# Engineering an antibody Fv against a thioredoxin-like fold protein

The target was a thioredoxin-like fold domain-containing protein from Bacillota: MTELLYFRLNNCPYCRQAEKYLEELTEENPGYKSISIRYIDEDRQTELANSFDYWYVPCFFLRDKKLHEGAASKRDIKAVLDAADREISKTTAPSAR

The starting antibody Fv had these variable domains: VH: EVQLVESGGGLVQPGRSLRLSCTASGFLDDRFVMSWVRQAPGKGLEWVAEILKKGDRIHTEYAESVKGRFTISRDDSKSIVYLQMNSLRTEDTALYYCTRSLRLGYDDDEIDDNDRDVWGKGTTVTVSS VL: DIQMTQSPSSVSASVGDRVTITCRASQSITNVLNWYQQKPGKAPKLLIYAASNLLSGVPSRFSGSGSGTDFTLTISSLQPEDFASYFCQQLYRFPRTFGGGTKVEME

Residues are numbered sequentially along each chain. Antibody residues always carry the prefix VH or VL, and those without a prefix belong to the target.

The site centred on a target loop bearing Trp55 and Tyr56. In CDR-H2, VH Leu52 lay against both rings, VH Glu50 hydrogen-bonded to Tyr56, and VH Lys54 and VH Arg57 bonded to the nearby backbone. CDR-H3 reached the acidic pair Glu42 and Asp43, while the light chain covered Pro13, Tyr14, Ala71 and Ser73.

All structures were computer models, and effects on binding were predicted by scoring their interfaces rather than measured. Each trial applied a set of swaps to the template, meaning the best design up to that point.

1. The swaps VH p.Gly55Lys and VL p.Tyr92Phe left predicted binding about the same. VH Lys55 only grazed Asn50, as the glycine had. VL Phe92 extended its packing from Ala71 to Ala72 and Ser73, and VL Arg93 gained bonds to the Ala71 backbone and Asp76, while VH Arg103 lost its packing against Tyr56. The added contacts brought no net benefit, and the starting design remained the template.

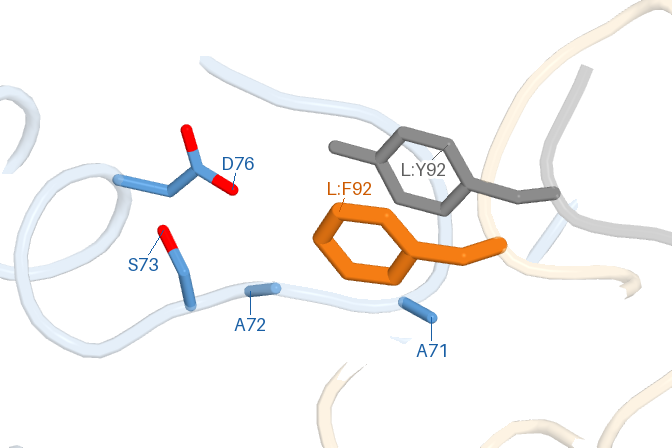
VL p.Tyr92Phe beside Ala71, Ala72, Ser73 and Asp76, with the old side chain gray, the new one orange and target residues blue. Each close-up shows one of several predicted models, with close polar atoms joined by dashes; the discussion ignores those that don't recur across predictions.

2. With VH p.Leu52Ile and VH p.Leu104Pro, the design was a far better predicted binder. VH Ile52 still lay against Trp55 and Tyr56, VH Pro104 kept Tyr14 but gave up Tyr56, and VH Arg57 added a hydrogen bond to the Asn50 backbone. Proline and β-branched isoleucine both restrict the backbone, so they may have steadied their loops, although neither was tested alone. Both swaps entered the template.

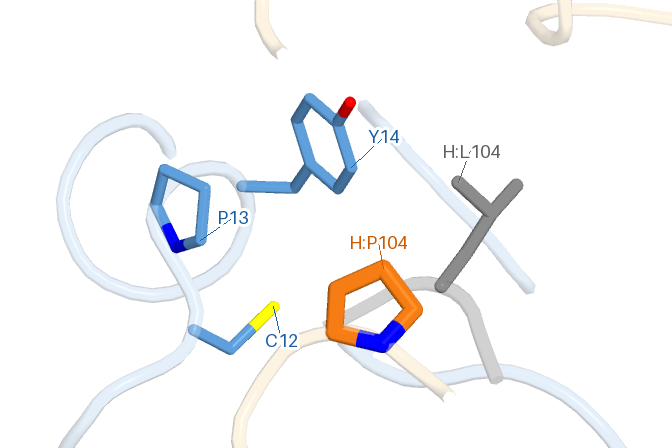
VH p.Leu104Pro near Cys12, Pro13 and Tyr14, with the old binder superimposed on the new pose.

3. Combining VH p.Gly105Leu with VL p.Thr30Glu was predicted to impair binding. VL Glu30 retained Ser73, reached Ala72 and hydrogen-bonded to Tyr21. However, VH Pro104 lost its packing against Tyr14, as did VH Lys54 against Tyr54. VH Gly105 had sat close to Leu9, Asn11 and Cys12, where a side chain may have displaced CDR-H3. Neither swap was kept.

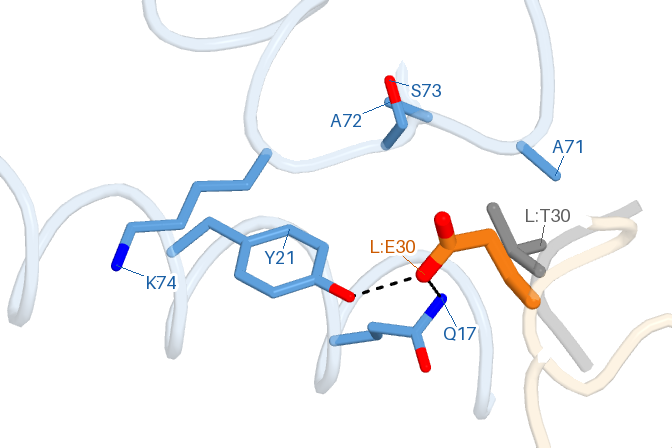
VL p.Thr30Glu among Gln17, Tyr21, Ala72 and Ser73.

4. The variant carrying VH p.Gly105Ala and VL p.Tyr92Arg was far inferior by the score and was discarded. In the template, VL Tyr92 had rested on Ala71 and hydrogen-bonded to Asp76. The variant could not be placed reliably on the target, so its contacts offered no explanation. Loss of either the aromatic ring or glycine's backbone freedom was a plausible cause.

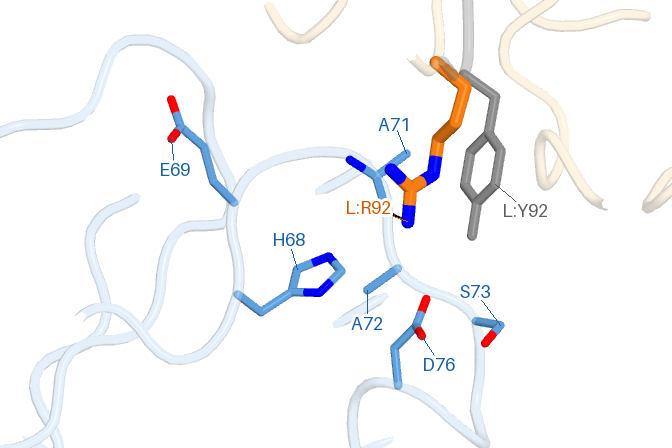
VL p.Tyr92Arg with His68, Ala71, Ala72 and Asp76.

5. VH p.Ile52Ala and VH p.Lys54Arg produced a much poorer predicted binder. VH Ala52 scarcely reached Trp55 and Tyr56, which isoleucine had covered. VH Arg54 gained a salt bridge to Glu42 and a hydrogen bond to Asn50, but lost lysine's bonds to the Ala49 and Phe52 backbone. Lysine's compact ammonium group probably suited that cluster of carbonyls better than a broad guanidinium group. The template was unchanged.

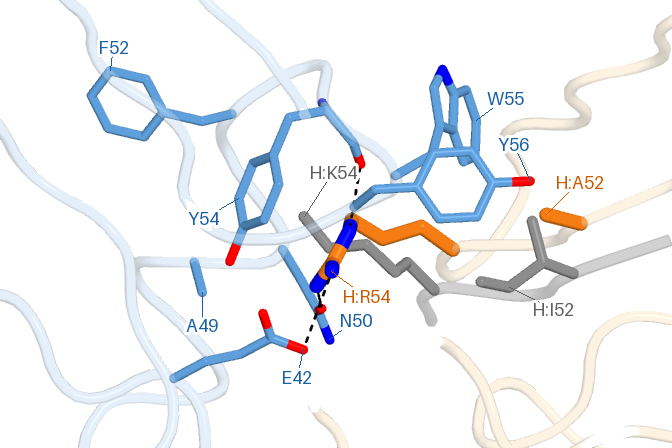
VH p.Lys54Arg and VH p.Ile52Ala with Glu42, Ala49, Asn50, Phe52, Trp55 and Tyr56.

6. Together, VH p.Arg57Asn, VL p.Val32Met and VL p.Phe94Trp were predicted to impair binding severely. Short, neutral VH Asn57 kept the bond to the Asn50 backbone but lost Phe52, the Asp53 salt bridge and the packing against Trp55. VL Met32 added Ala71, and VL Trp94 stayed on Tyr56. CDR-H3 also lost contacts with Tyr14 and Glu42, so the cost may have been spread over both heavy-chain loops. The set was dropped.

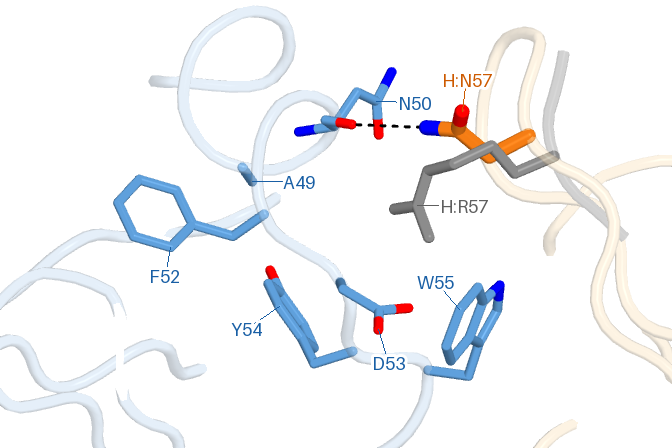
VH p.Arg57Asn beside Asn50, Phe52, Asp53 and Trp55.

7. Introducing VH p.Gly55Tyr and VH p.Glu110Tyr made the design far inferior by the score. VH Tyr55 settled against Asn50, while VH position 110 made no lasting target contact before or after. Elsewhere, VH Arg103 lost its bond to the Trp55 backbone, VH Pro104 left Tyr14 for Tyr56, and VH Tyr106 lost its bond to Glu42. This pattern suggested an indirect disturbance of CDR-H3, and neither tyrosine was retained.

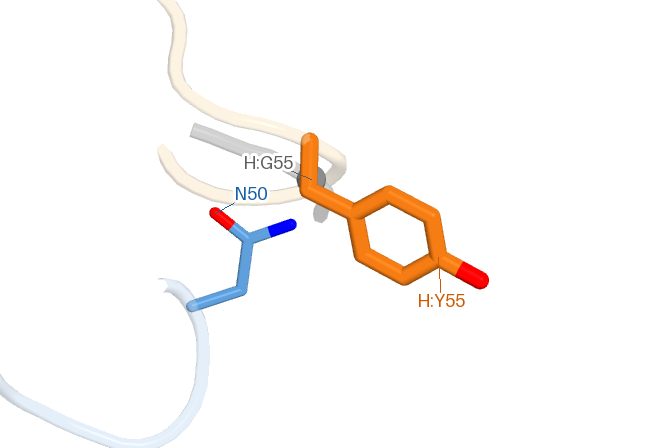
VH p.Gly55Tyr next to Asn50.

8. VH p.Arg57Met, VH p.Tyr106Arg and VL p.Ala50Phe gave a poorer predicted binder, which was set aside. VH Arg106 formed salt bridges with Glu42 and Asp43, and VL Phe50 reached Gln17 as well as Pro13 and Tyr14. VH Met57 still lay on Trp55 but could not replace arginine's backbone hydrogen bonds or its pairing with Asp53. Those polar losses may have outweighed the gains.

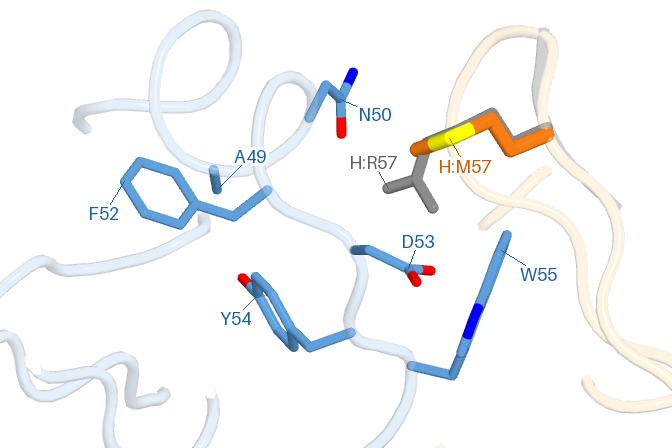
VH p.Arg57Met beside Asn50, Phe52, Asp53 and Trp55.

9. The pair VH p.Gly105Tyr and VL p.Phe94Ile was predicted to impair binding greatly and was rejected. No dependable model of the complex emerged. Judging from the template alone, tyrosine may have crowded the space by Leu9, Asn11 and Cys12, while isoleucine removed an aromatic partner of Tyr56.

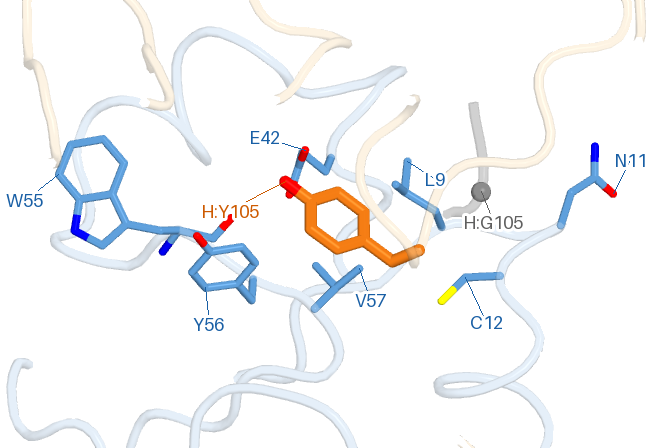
VH p.Gly105Tyr near Leu9, Asn11 and Cys12, with the variant superimposed on the earlier design's pose.

10. A design with VH p.Lys54Thr, VH p.Gly105Leu and VL p.Thr30His was far inferior by the score. Its position on the target was too uncertain for contacts to be read. Threonine was probably too short to reach the carbonyls held by VH Lys54, and VH Gly105 had again been replaced, but the effects of the three swaps could not be separated. The template stood.

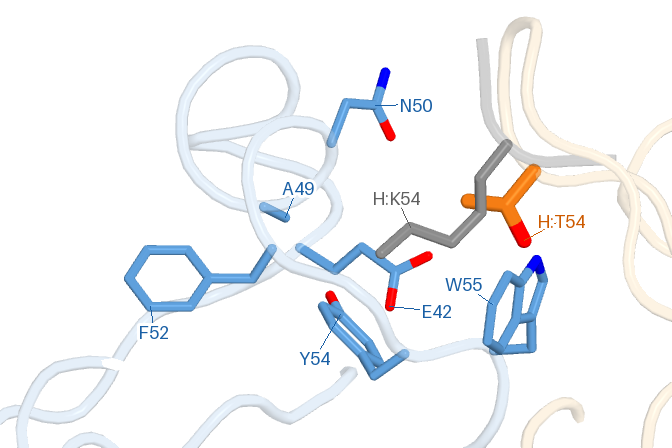
VH p.Lys54Thr with Ala49, Asn50, Phe52, Tyr54 and Trp55.

11. Pairing VH p.Val33Ile with VL p.Tyr92Phe was predicted to improve binding. VH Ile33 brushed Tyr56, where valine had made no steady contact, and VH His59 now packed against that ring. VL Phe92 gave up tyrosine's hydrogen bond to Asp76 but covered the small nonpolar Ala71 and Ala72, while VL Arg93 bonded to the Ala71 backbone and paired with Asp76. Similar light-chain contacts had appeared in trial 1 without benefit, so the gain may have depended on VH Ile33 or on the newer template. Both swaps were carried forward.

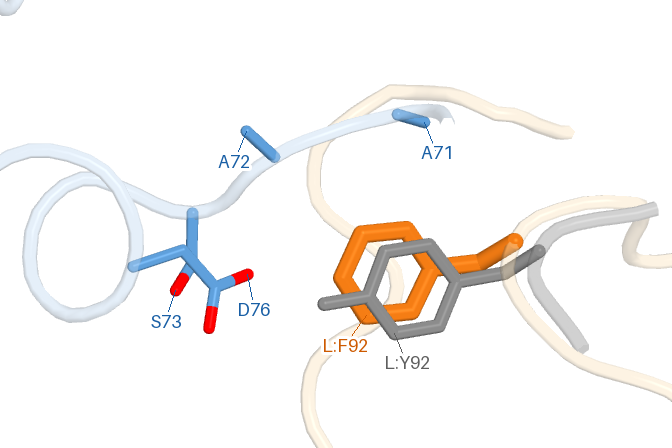
VL p.Tyr92Phe alongside Ala71, Ala72, Ser73 and Asp76.

12. VL p.Val32Tyr and VL p.Arg96Phe yielded a poorer predicted binder. VL Tyr32 kept Tyr14 and added Ala71, whereas VL Phe96 lost arginine's faint contact with Tyr56. These small changes at the interface did not explain the decline, and neither swap was adopted.

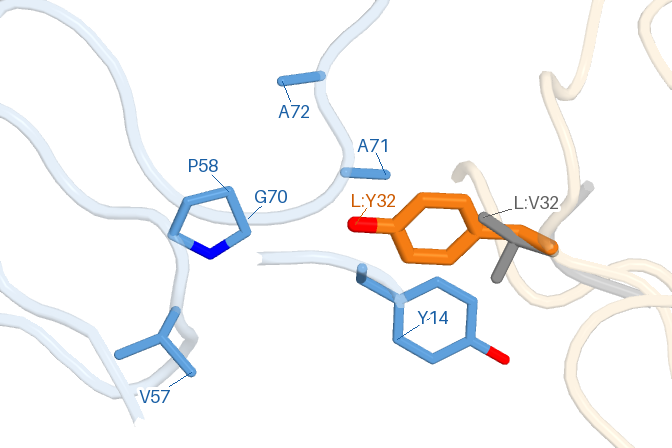
VL p.Val32Tyr among Tyr14, Val57, Ala71 and Ala72.

13. With VH p.Tyr106Arg and VL p.Phe92Asp, the variant was far inferior by the score. VH Arg106 again formed salt bridges with Glu42 and Asp43, but lost tyrosine's packing against them and Leu9. VL Asp92 hardly reached Ala71 and no longer covered Ala72, and its charge may have been unwelcome near Asp76. The new ion pairs apparently could not compensate for two missing rings, so the template was retained.

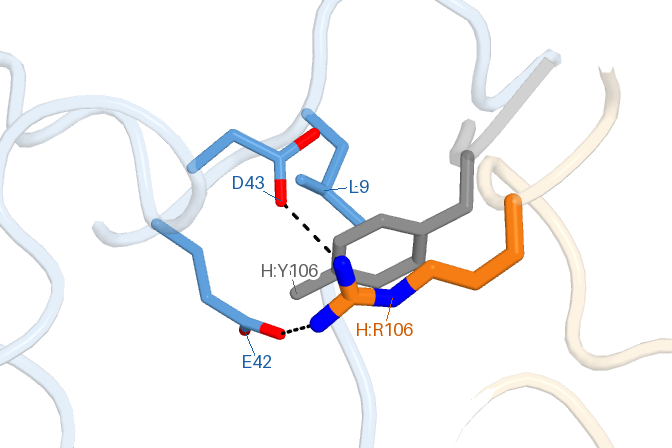
VH p.Tyr106Arg beside Leu9, Glu42 and Asp43.

14. The swaps VH p.Arg57Asn and VH p.Pro104Phe were predicted to impair binding and were not kept. VH Asn57 remained against Trp55 but lost the Asp53 salt bridge and the bond to the Phe52 backbone. VH Phe104, like proline, packed only against Tyr14, so the larger ring found no new partner and probably left the loop less constrained.

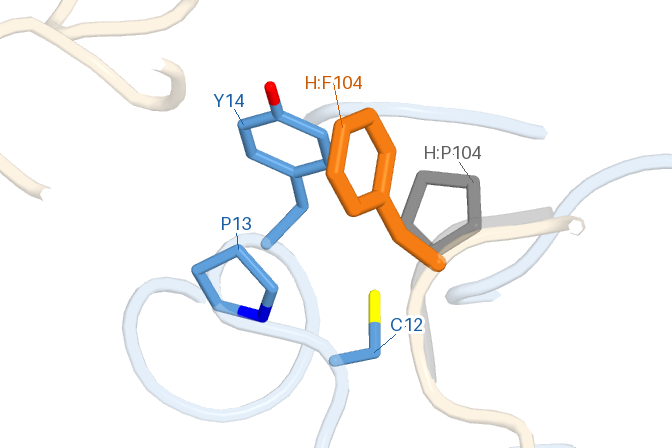
VH p.Pro104Phe near Cys12, Pro13 and Tyr14.

15. VH p.Arg57Ile with VL p.Phe94Leu made a much poorer predicted binder. VH Ile57 preserved the packing against Trp55 but none of arginine's polar bonds. VL Leu94 only skimmed Tyr56, and VL Ala50 lost its packing against Pro13 and Tyr14, suggesting that the light chain sat less snugly. Both swaps were abandoned.

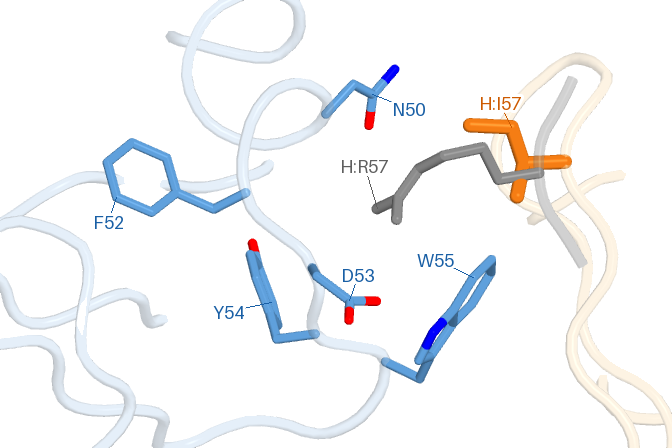
VH p.Arg57Ile with Phe52, Asp53 and Trp55.

16. The combination of VH p.Ile58Asp, VL p.Asn31Arg and VL p.Asn53Asp was superior by the score. All three lay at the rim of the interface. Like their predecessors, VH Asp58 made only glancing contact with Trp55, and VL Arg31 with Tyr14 and Gln17, while VL Asp53 lost a marginal contact with Pro13. Direct contacts did not account for the gain, although longer-range electrostatics or loop stabilization might have. All three joined the template.

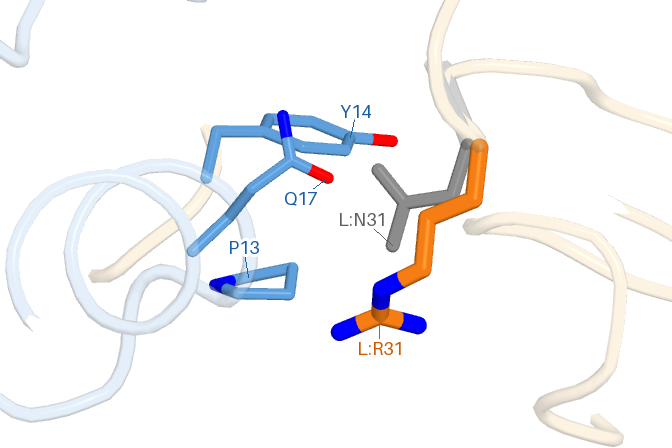
VL p.Asn31Arg near Pro13, Tyr14 and Gln17.

17. VH p.Arg103Met and VL p.Thr30Gln were predicted to impair binding. Nonpolar VH Met103 could form neither the salt bridge to Glu42 nor the hydrogen bond to the Trp55 backbone. VL Gln30 kept Ser73 and gained Ala72 but lost threonine's hydrogen bond to Gln17. Either polar loss could have contributed, and the swaps were discarded.

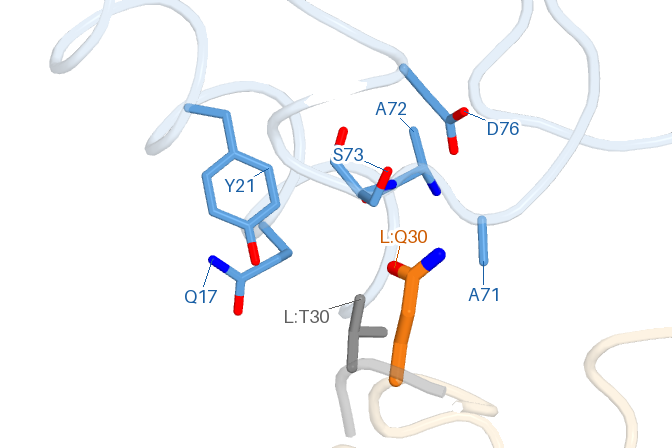
VL p.Thr30Gln among Gln17, Tyr21, Ala72 and Ser73.

The best design was the template from trial 16, a far better predicted binder than the starting Fv, with a confidently modelled interface. It carried p.Val33Ile, p.Leu52Ile, p.Ile58Asp and p.Leu104Pro in VH, and p.Asn31Arg, p.Asn53Asp and p.Tyr92Phe in VL.

Its sequences were: VH: EVQLVESGGGLVQPGRSLRLSCTASGFLDDRFIMSWVRQAPGKGLEWVAEIIKKGDRDHTEYAESVKGRFTISRDDSKSIVYLQMNSLRTEDTALYYCTRSLRPGYDDDEIDDNDRDVWGKGTTVTVSS VL: DIQMTQSPSSVSASVGDRVTITCRASQSITRVLNWYQQKPGKAPKLLIYAASDLLSGVPSRFSGSGSGTDFTLTISSLQPEDFASYFCQQLFRFPRTFGGGTKVEME

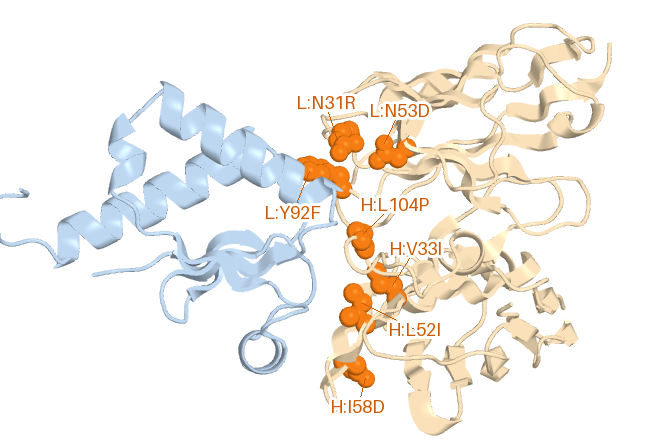
The final complex, with the target pale blue, the binder pale orange and side chains that differ from the start as orange spheres.

Because swaps were always made in groups, the preferences of individual positions remained inferences. The predictions favored close packing around Trp55 and Tyr56, supplied by branched VH Ile52 and the rings of VH His59 and VL Phe94, with VH Glu50 hydrogen-bonding to Tyr56. Around this centre they favored long, positively charged donors: VH Lys54 for the backbone carbonyls, VH Arg57 for Asp53 and the adjacent backbone, and VH Arg103 for Glu42 and the Trp55 backbone. Compact VH Pro104, VL Val32 and VL Ala50 suited Tyr14, and small, polar VL Thr30 suited Gln17. Aromatic rings were preferred at VH position 106, by Leu9 and Glu42, and at VL position 92, over Ala71 and Ala72.

The predictions disfavored every design that replaced VH Gly105, VH Lys54, VH Arg57 or VL Phe94, as well as those that put a charge at VH position 106 or VL position 92. New charges were accommodated at the rim, but extra bulk or added salt bridges did not rescue designs that gave up the established packing and backbone hydrogen bonds.